Side-chain edits to a nanobody against a Pseudomonadota phosphoesterase

The surface that the nanobody (VHH) covered on this Pseudomonadota phosphoesterase was made mostly of loops, with several histidines, some acidic groups and an accessible tyrosine. All structures and outcomes described here were computed from predicted complexes, and none was measured.

Target sequence: MLVGIVSDIHCQAGALAVALERMGPIDRLFALGDIIDQSRFSAEVVRTLRARDAVVLRGNHDESFLCGPGAAARRAAVAEQDDLTWLETRPDRAALTLEGKRLLLVHSTPWPSDHAYVTPAHPLFPRFAEADADIVLYGHTHEPVVRRLGGMLVVNPGSIGHGRPTDTGFVRSFALLDLPKGEARIVDLD

Starting binder sequence: QVQLVQSGGGLVQAGGSLRLSCAASVRVSDLNQVGWYRQAPGKQRELVADITSYGGRFYADSGKGRFTISRDNAKNTVYLQMNRLKPEDTAVYYCHAIYDDGRILHAWGQGTQVTVSS

Predicted complex (target, then binder):
């Protein structure tokens, strides 16, 4: 089973389309939140994820869009109300078992952190191992990660919307997870 | 670019208190996460405390129960209150901020020395 993992799309429907083409055939698609921006909506991103029957989380930008910061954009998007309602009903986490592996999907952290930015350099990173899962998938930081914490695999696909800074500019990425092997790799778009 | 200007360090006797300040060039309410790191001679830089824009706080075990992070939106400043200081708290302290407008930007303060004498 091959799982495609994207995160932090930030309304970039074109980048999502490129990522899906580069993945090729996959069995499951996960989107780990920040589908849209706090003051901007993309019906195209939402419809693409819905058409793929993706497992989709809300991130901090999606939550902000659904609150005060997004009010003007929501009023402007009344013609897309079905897509807005779908976004509102996305969970902030998901737990599932695939090919005998227990997966936990979160946007920020497995524990309550109010969307803390936890990269491998953050002293709370080892706390991911406290999750009751074989594999933890997270986003939010835009930093791609493939790390083992004891018997647990921790994966962050990075951002396909904005990417991460490098010496030559921003690099966007997604991840591929091979189950039941429990192996992941990062694929750069740039 | 977010700029962070630190103040409030210095020399203090063990058991004393210090308050570190970090003034931001943008509204502090626009910073998604602000933290304090420290680096003692010969050691790696370590997180001491951080606070999210929603008020979630983390304290490292080394300062838990003695240190309090806070922010003052009216003064555009984040504070680290350090009580019951120990000689092992001696380090250069750095303010760190994350600004997330869809791009993740990091800023560091210039550092301030804290010295705790026994």
């Amino acid at each position: 089973m091959l799982v495609g993992i994207v995160s932090d799309i930030h309304c970039q429907a074109g980048a999502l389309a490129v990522a899906l083409e580069r993945m090729g055939p996959i069995d499951r698609l996960f989107a780990l939140g920040d589908i849209i921006d706090q003051s901007r909506f993309s019906a195209e991103v939402v419809r693409t994820l819905r058409a793929r029957d993706a497992v989709v989380l809300r991130g901090n930008h999606d939550e902000s869009f659904l609150c005060g910061p997004g009010a003007a954009a929501r009023r402007a998007a009344v013609a897309e109300q079905d897509d807005l309602t779908w976004l509102e009903t996305r969970p902030d986490r998901a737990a599932l078992t695939l090919e005998g592996k227990r997966l936990l999907l979160v946007h920020s952290t497995p524990w309550p952190s109010d969307h803390a930015y936890v990269t491998p350099a953050h002293p709370l990173f080892p706390r991911f191992a406290e999750a009751d899962a074989d594999i933890v998938l997270y986003g939010h930081t835009h930093e791609p990660v493939v790390r083992r914490l004891g018997g647990m695999l921790v994966v962050n696909p990075g951002s396909i919307g904005h990417g991460r800074p490098t010496d030559t500019g921003f690099v966007r990425s997604f991840a591929l997870l091979d189950l039941p092997k429990g192996e992941a790799r990062i694929v750069d778009l740039d | 670019q977010v700029q962070l200007v630190q103040s409030g360090g210095g020399l203090v006797q063990a058991g004393g208190s210090l308050r570190l300040s970090c003034a931001a060039s943008v509204r502090v309410s626009d910073l998604n996460q602000v933290g304090w790191y420290r680096q003692a001679p010969g050691k790696q830089r370590e997180l001491v405390a951080d606070i999210t824009s929603y008020g979630g706080r983390f304290y490292a075990d080394s300062g838990k129960g003695r240190f309090t992070i806070s922010r003052d939106n009216a003064k555009n400043t984040v504070y680290l209150q350090m009580n019951r200081l120990k000689p092992e708290d001696t380090a250069v302290y750095y303010c760190h901020a994350i600004y997330d407008d869809g791009r993740i930007l990091h800023a560091w303060g210039q550092g301030t020395q804290v010295t705790v004498s026994s």

Residues were numbered sequentially along each chain, without an antibody numbering scheme. In the starting model, CDR1 and CDR3 of the binder met around target Y117, and CDR3 also reached target H61, H142 and H162. CDR2 and framework residue L47 covered target D114, A116 and H122 to L124. Each design carried one edit to the best binder so far, called the reference, which was initially the starting sequence.

Design 1. Introducing N to Y at position 32, in CDR1, greatly decreased the binder's predicted affinity for the target. Binder N32 had rested against target Y117, whereas the tyrosine variant could not be placed on the target with confidence. A second ring may have been too bulky beside Y117, although no dependable model was available to show this.

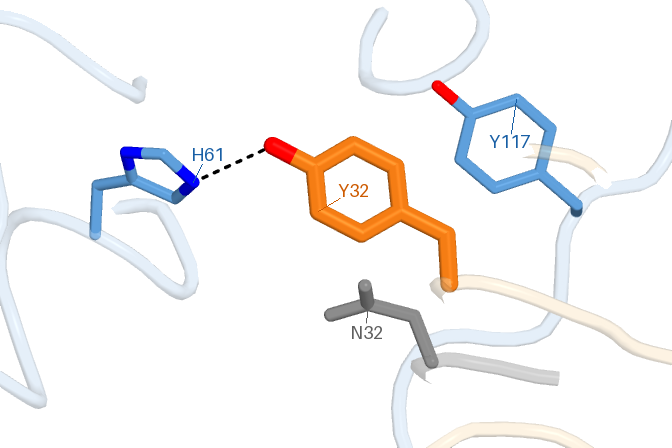
The N to Y edit at position 32 near target H61 and Y117, with the old side chain in gray, the new one in orange and target residues in blue. Throughout, dashed lines are the polar contacts of just the one model drawn; the text follows the consensus of the predictions, so the two can differ.

Design 2. With G to F at position 102, in CDR3, modelled binding was preserved. The glycine backbone had hydrogen-bonded to target H162. The phenylalanine lay against target H10, D37, H61 and H162, and its backbone bonded to H142 instead. Binder N32 and D101 gained hydrogen bonds to target Y117 and H61, respectively, and binder Y54 reached target H115. Meanwhile, binder D100 moved away from the like-charged target D34 but lost its bonds to H61 and Y117. These gains and losses apparently cancelled, and the edit was not kept.

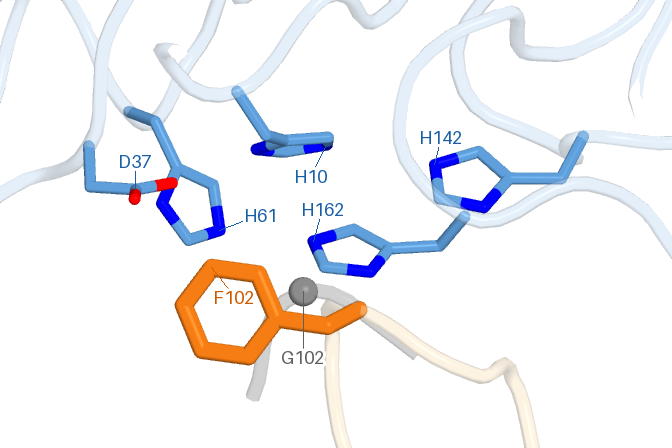
The G to F edit at position 102, with target H10, D37, H61, H142 and H162.

Design 3. The variant with D to L at position 100, in CDR3, performed far worse than the reference in the prediction. Binder D100 had hydrogen-bonded to target H61 and Y117 and leaned on the latter, despite lying near the negative charge of target D34. Leucine removed that charge, but no reliable complex emerged. A side chain unable to hydrogen-bond was probably a poor match for this polar site.

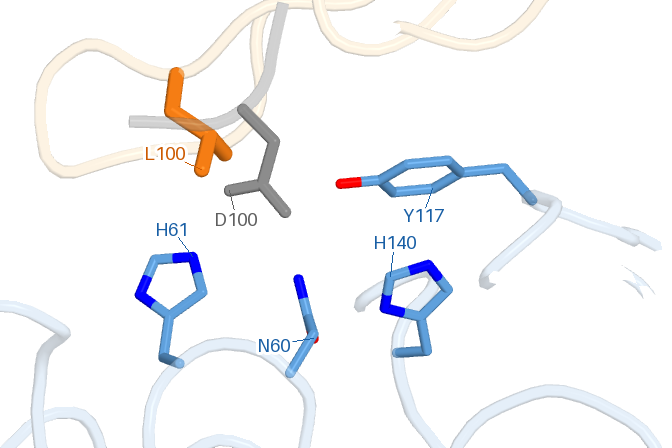
The D to L edit at position 100, with target N60, H61, Y117 and H140.

Design 4. Given I to D at position 98, in CDR3, the variant was expected to fall far short of the reference in binding. The isoleucine had provided a nonpolar contact with target Y117, and with aspartate the binding position became uncertain. Burying a charge in place of hydrocarbon against that ring would plausibly be costly.

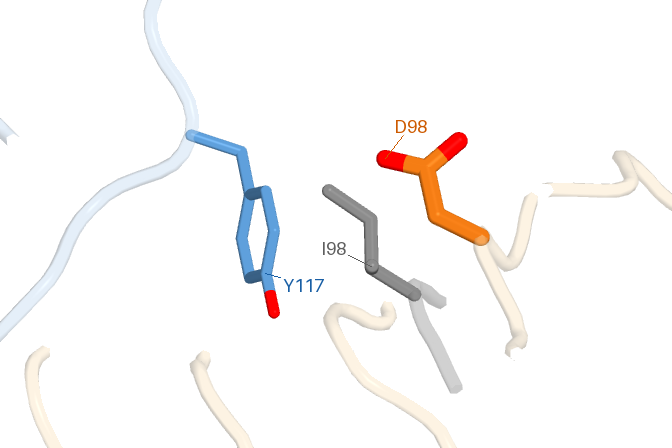
The I to D edit at position 98, with target Y117.

Design 5. Introducing I to F at position 98 sharply lowered predicted affinity. Phenylalanine kept the nonpolar character of the side chain facing target Y117, yet it too gave no trustworthy arrangement. Together with design 4, this suggested that the site depended on the size and shape of isoleucine as well as its hydrophobicity.

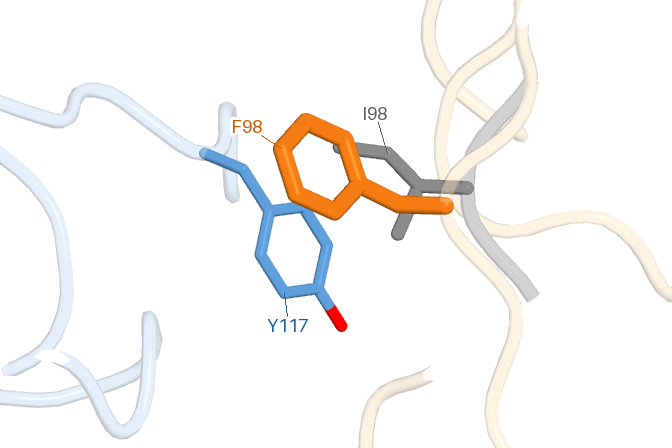
The I to F edit at position 98, with target Y117.

Design 6. With N to L at position 32, computed binding was greatly diminished, and the model no longer settled on a credible complex. Leucine is close to asparagine in size, so bulk alone could not readily explain both results at this position. Leucine and tyrosine both lack the compact amide, which may have been needed beside target Y117 or to hold the shape of CDR1.

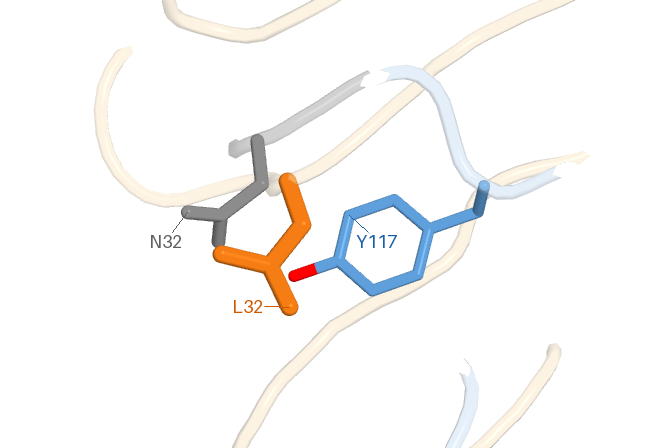
The N to L edit at position 32, with target Y117.

Design 7. The variant with D to Y at position 100 was predicted to perform on par with the reference. The aspartate's bonds to target H61 and Y117 disappeared, as did its proximity to D34. The tyrosine instead hydrogen-bonded to target H10 and D37 and rested on H10 and H61, while binder Y54 picked up target H115. Unlike leucine, tyrosine offered a polar group, which may have let it compensate. The reference retained D100.

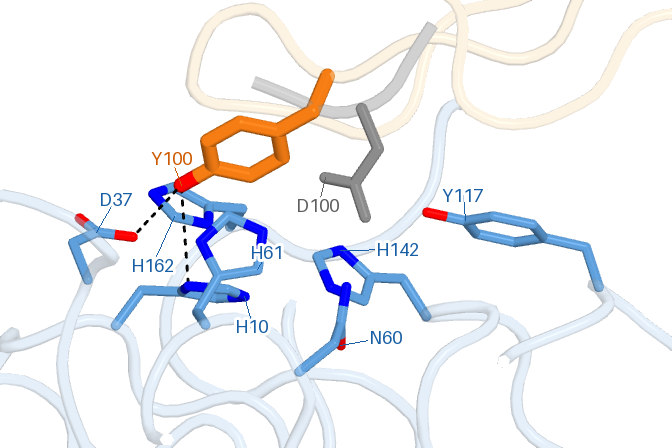
The D to Y edit at position 100, with target H10, D37, N60, H61, Y117, H142 and H162.

Design 8. Given G to P at position 56, in CDR2, the variant was expected to roughly equal the reference in binding. Neither residue made lasting contact with the target. The contact with target A116 passed from binder T52 to R57, suggesting that the more rigid proline shifted the loop without net benefit. The edit was not carried forward.

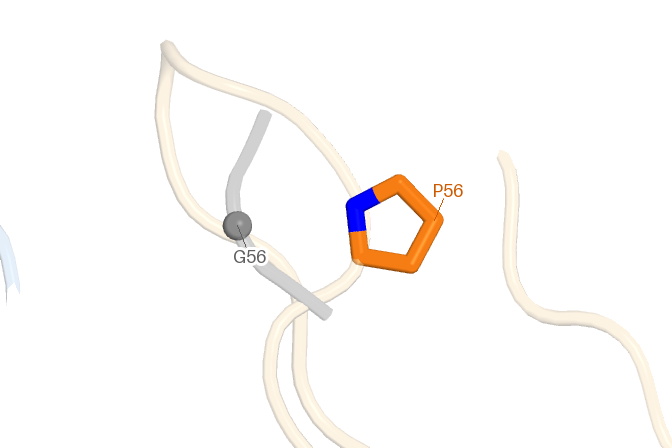
The G to P edit at position 56, with the old binder overlaid on the new pose and no target residue near enough to draw.

Design 9. Introducing Y to H at position 54, in CDR2, increased predicted affinity. The tyrosine had only lain against target D114. The histidine kept that contact and added side-chain and backbone hydrogen bonds to D114, and binder T52 also bonded to it. The smaller ring, whose nitrogens can donate hydrogen bonds, probably let the loop engage the acidic residue more closely. This design became the reference.

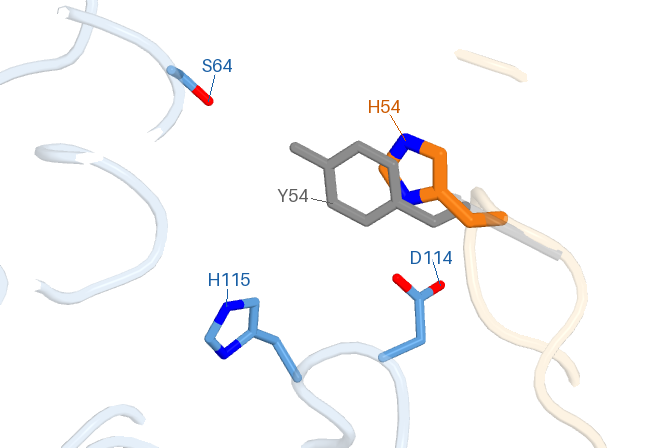
The Y to H edit at position 54, with target S64, D114 and H115.

Design 10. With R to I at position 103, in CDR3, modelled binding was enhanced. In the reference the arginine lay against target H162 and F170, and the isoleucine touched the same residues, so the contacts alone did not explain the gain. A compact nonpolar side chain may have suited these rings better than a long, charged one. The edit joined H54 in the reference.

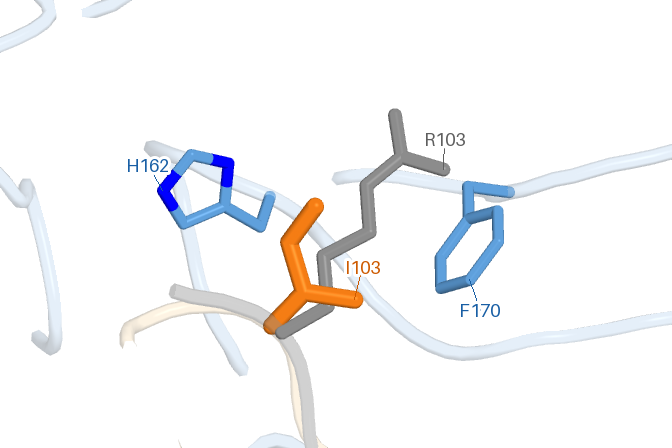
The R to I edit at position 103, with target H162 and F170.

Design 11. The variant with D to Y at position 100, now alongside binder H54 and I103, performed worse than the reference in the prediction. The aspartate's hydrogen bonds to target H61 and Y117 were again lost. This time the tyrosine sat against target H10, H61 and H162 and bonded to H162, without the bonds to H10 and D37 seen in design 7. Its ability to compensate thus appeared to depend on the surrounding sequence, and D100 stayed.

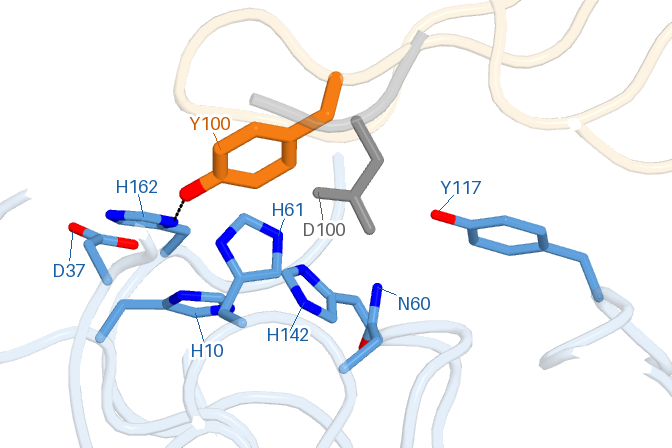
The D to Y edit at position 100 in the binder carrying H54 and I103, with target H10, D37, N60, H61, Y117, H142 and H162.

Design 12. Given D to S at position 101, in CDR3, the variant was expected to bind about as well as the reference. Both side chains only grazed target H61. Removing the negative charge at this marginal contact made no evident difference, and the serine was not adopted.

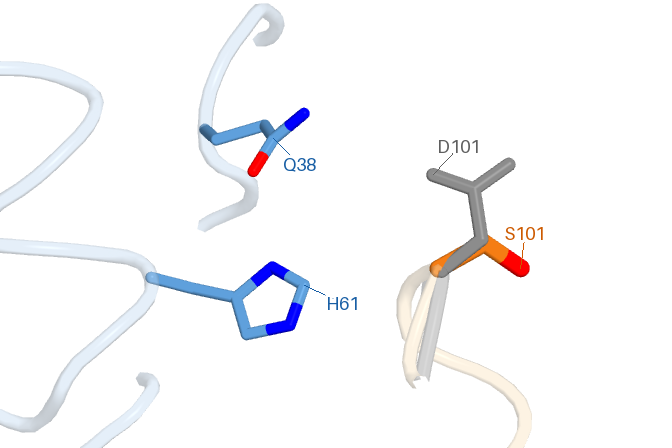
The D to S edit at position 101, with target Q38 and H61.

Design 13. Introducing Q to H at position 33, in CDR1, greatly reduced predicted affinity. Binder Q33 had lain against target Y117 and hydrogen-bonded to its backbone, while the histidine variant lacked any dependable placement. Although also polar, histidine is shorter and stiffer, and it may have been unable to reach that backbone group.

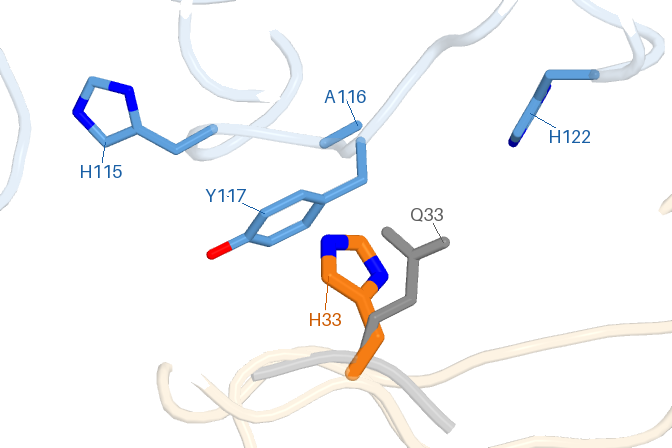
The Q to H edit at position 33, with target H115, A116, Y117 and H122.

Design 14. With D to T at position 101, computed binding was enhanced. The threonine brushed target D37 as well as H61, but these faint contacts hardly accounted for the result. Loss of charge was also an insufficient explanation, since serine had not helped. The branched side chain may have steadied the CDR3 loop. T101 was added to the reference.

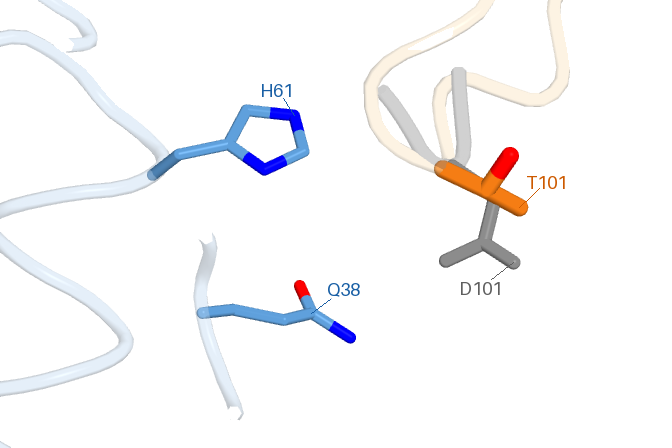
The D to T edit at position 101, with target Q38 and H61.

Design 15. The variant with I to L at position 104, in CDR3, was predicted to perform better than the reference. Leucine kept the contacts with target Y117 and H142 but gave up T141. Binder D100 also lost a hydrogen bond to target H61 and its packing against Y117. These losses left the improvement unexplained, although moving the side-chain branch outward may have eased the fit between the rings. The edit was kept.

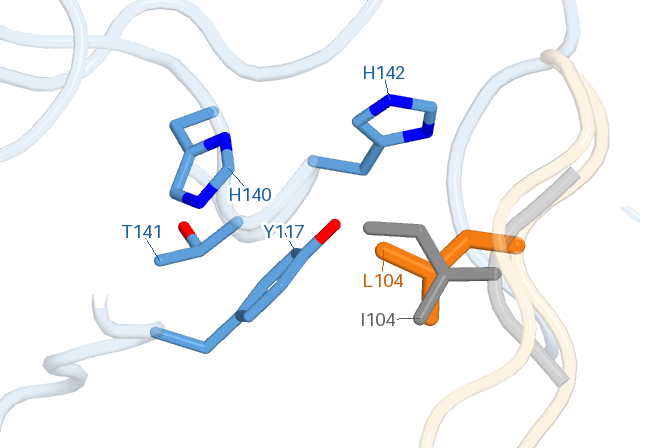
The I to L edit at position 104, with target Y117, H140, T141 and H142.

Design 15 was the best overall, combining Y to H at position 54, D to T at position 101, R to I at position 103 and I to L at position 104. Its interface was modelled with confidence, and its predicted binding was far better than that of the starting nanobody.

Final binder sequence: QVQLVQSGGGLVQAGGSLRLSCAASVRVSDLNQVGWYRQAPGKQRELVADITSHGGRFYADSGKGRFTISRDNAKNTVYLQMNRLKPEDTAVYYCHAIYDTGILLHAWGQGTQVTVSS

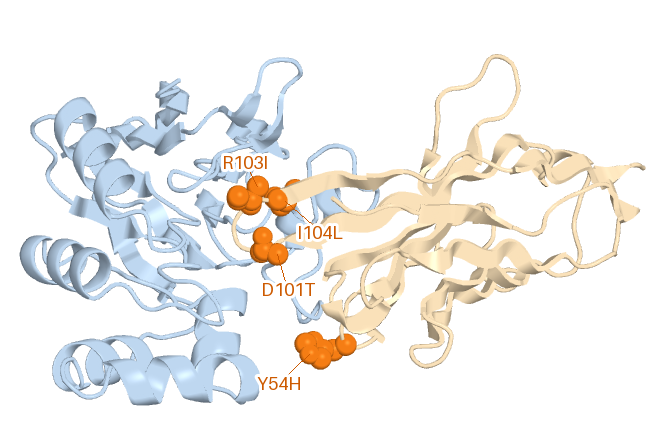
The whole final complex, with the target in pale blue, the binder in pale orange and the side chains that differ from the start as orange spheres.

Overall, the predictions favored a closely fitted set of binder side chains around target Y117. Amides at positions 32 and 33 hydrogen-bonded to it in the final model, and aliphatic residues at 98 and 104, isoleucine and leucine respectively, lay against it. Aspartate at 100 bonded to Y117 and, through its backbone, to target H61, and it was never bettered despite the nearby target D34. Elsewhere, the models preferred histidine at 54, working with binder T52, to bond to target D114, isoleucine at 103 against target H162 and F170, and threonine at the marginal position 101. Binder L47, D50 and F58 covered target H122 to L124 but were not varied. The predictions argued most strongly against tyrosine or leucine at 32, histidine at 33, a charged or aromatic residue at 98, and a purely nonpolar side chain at 100.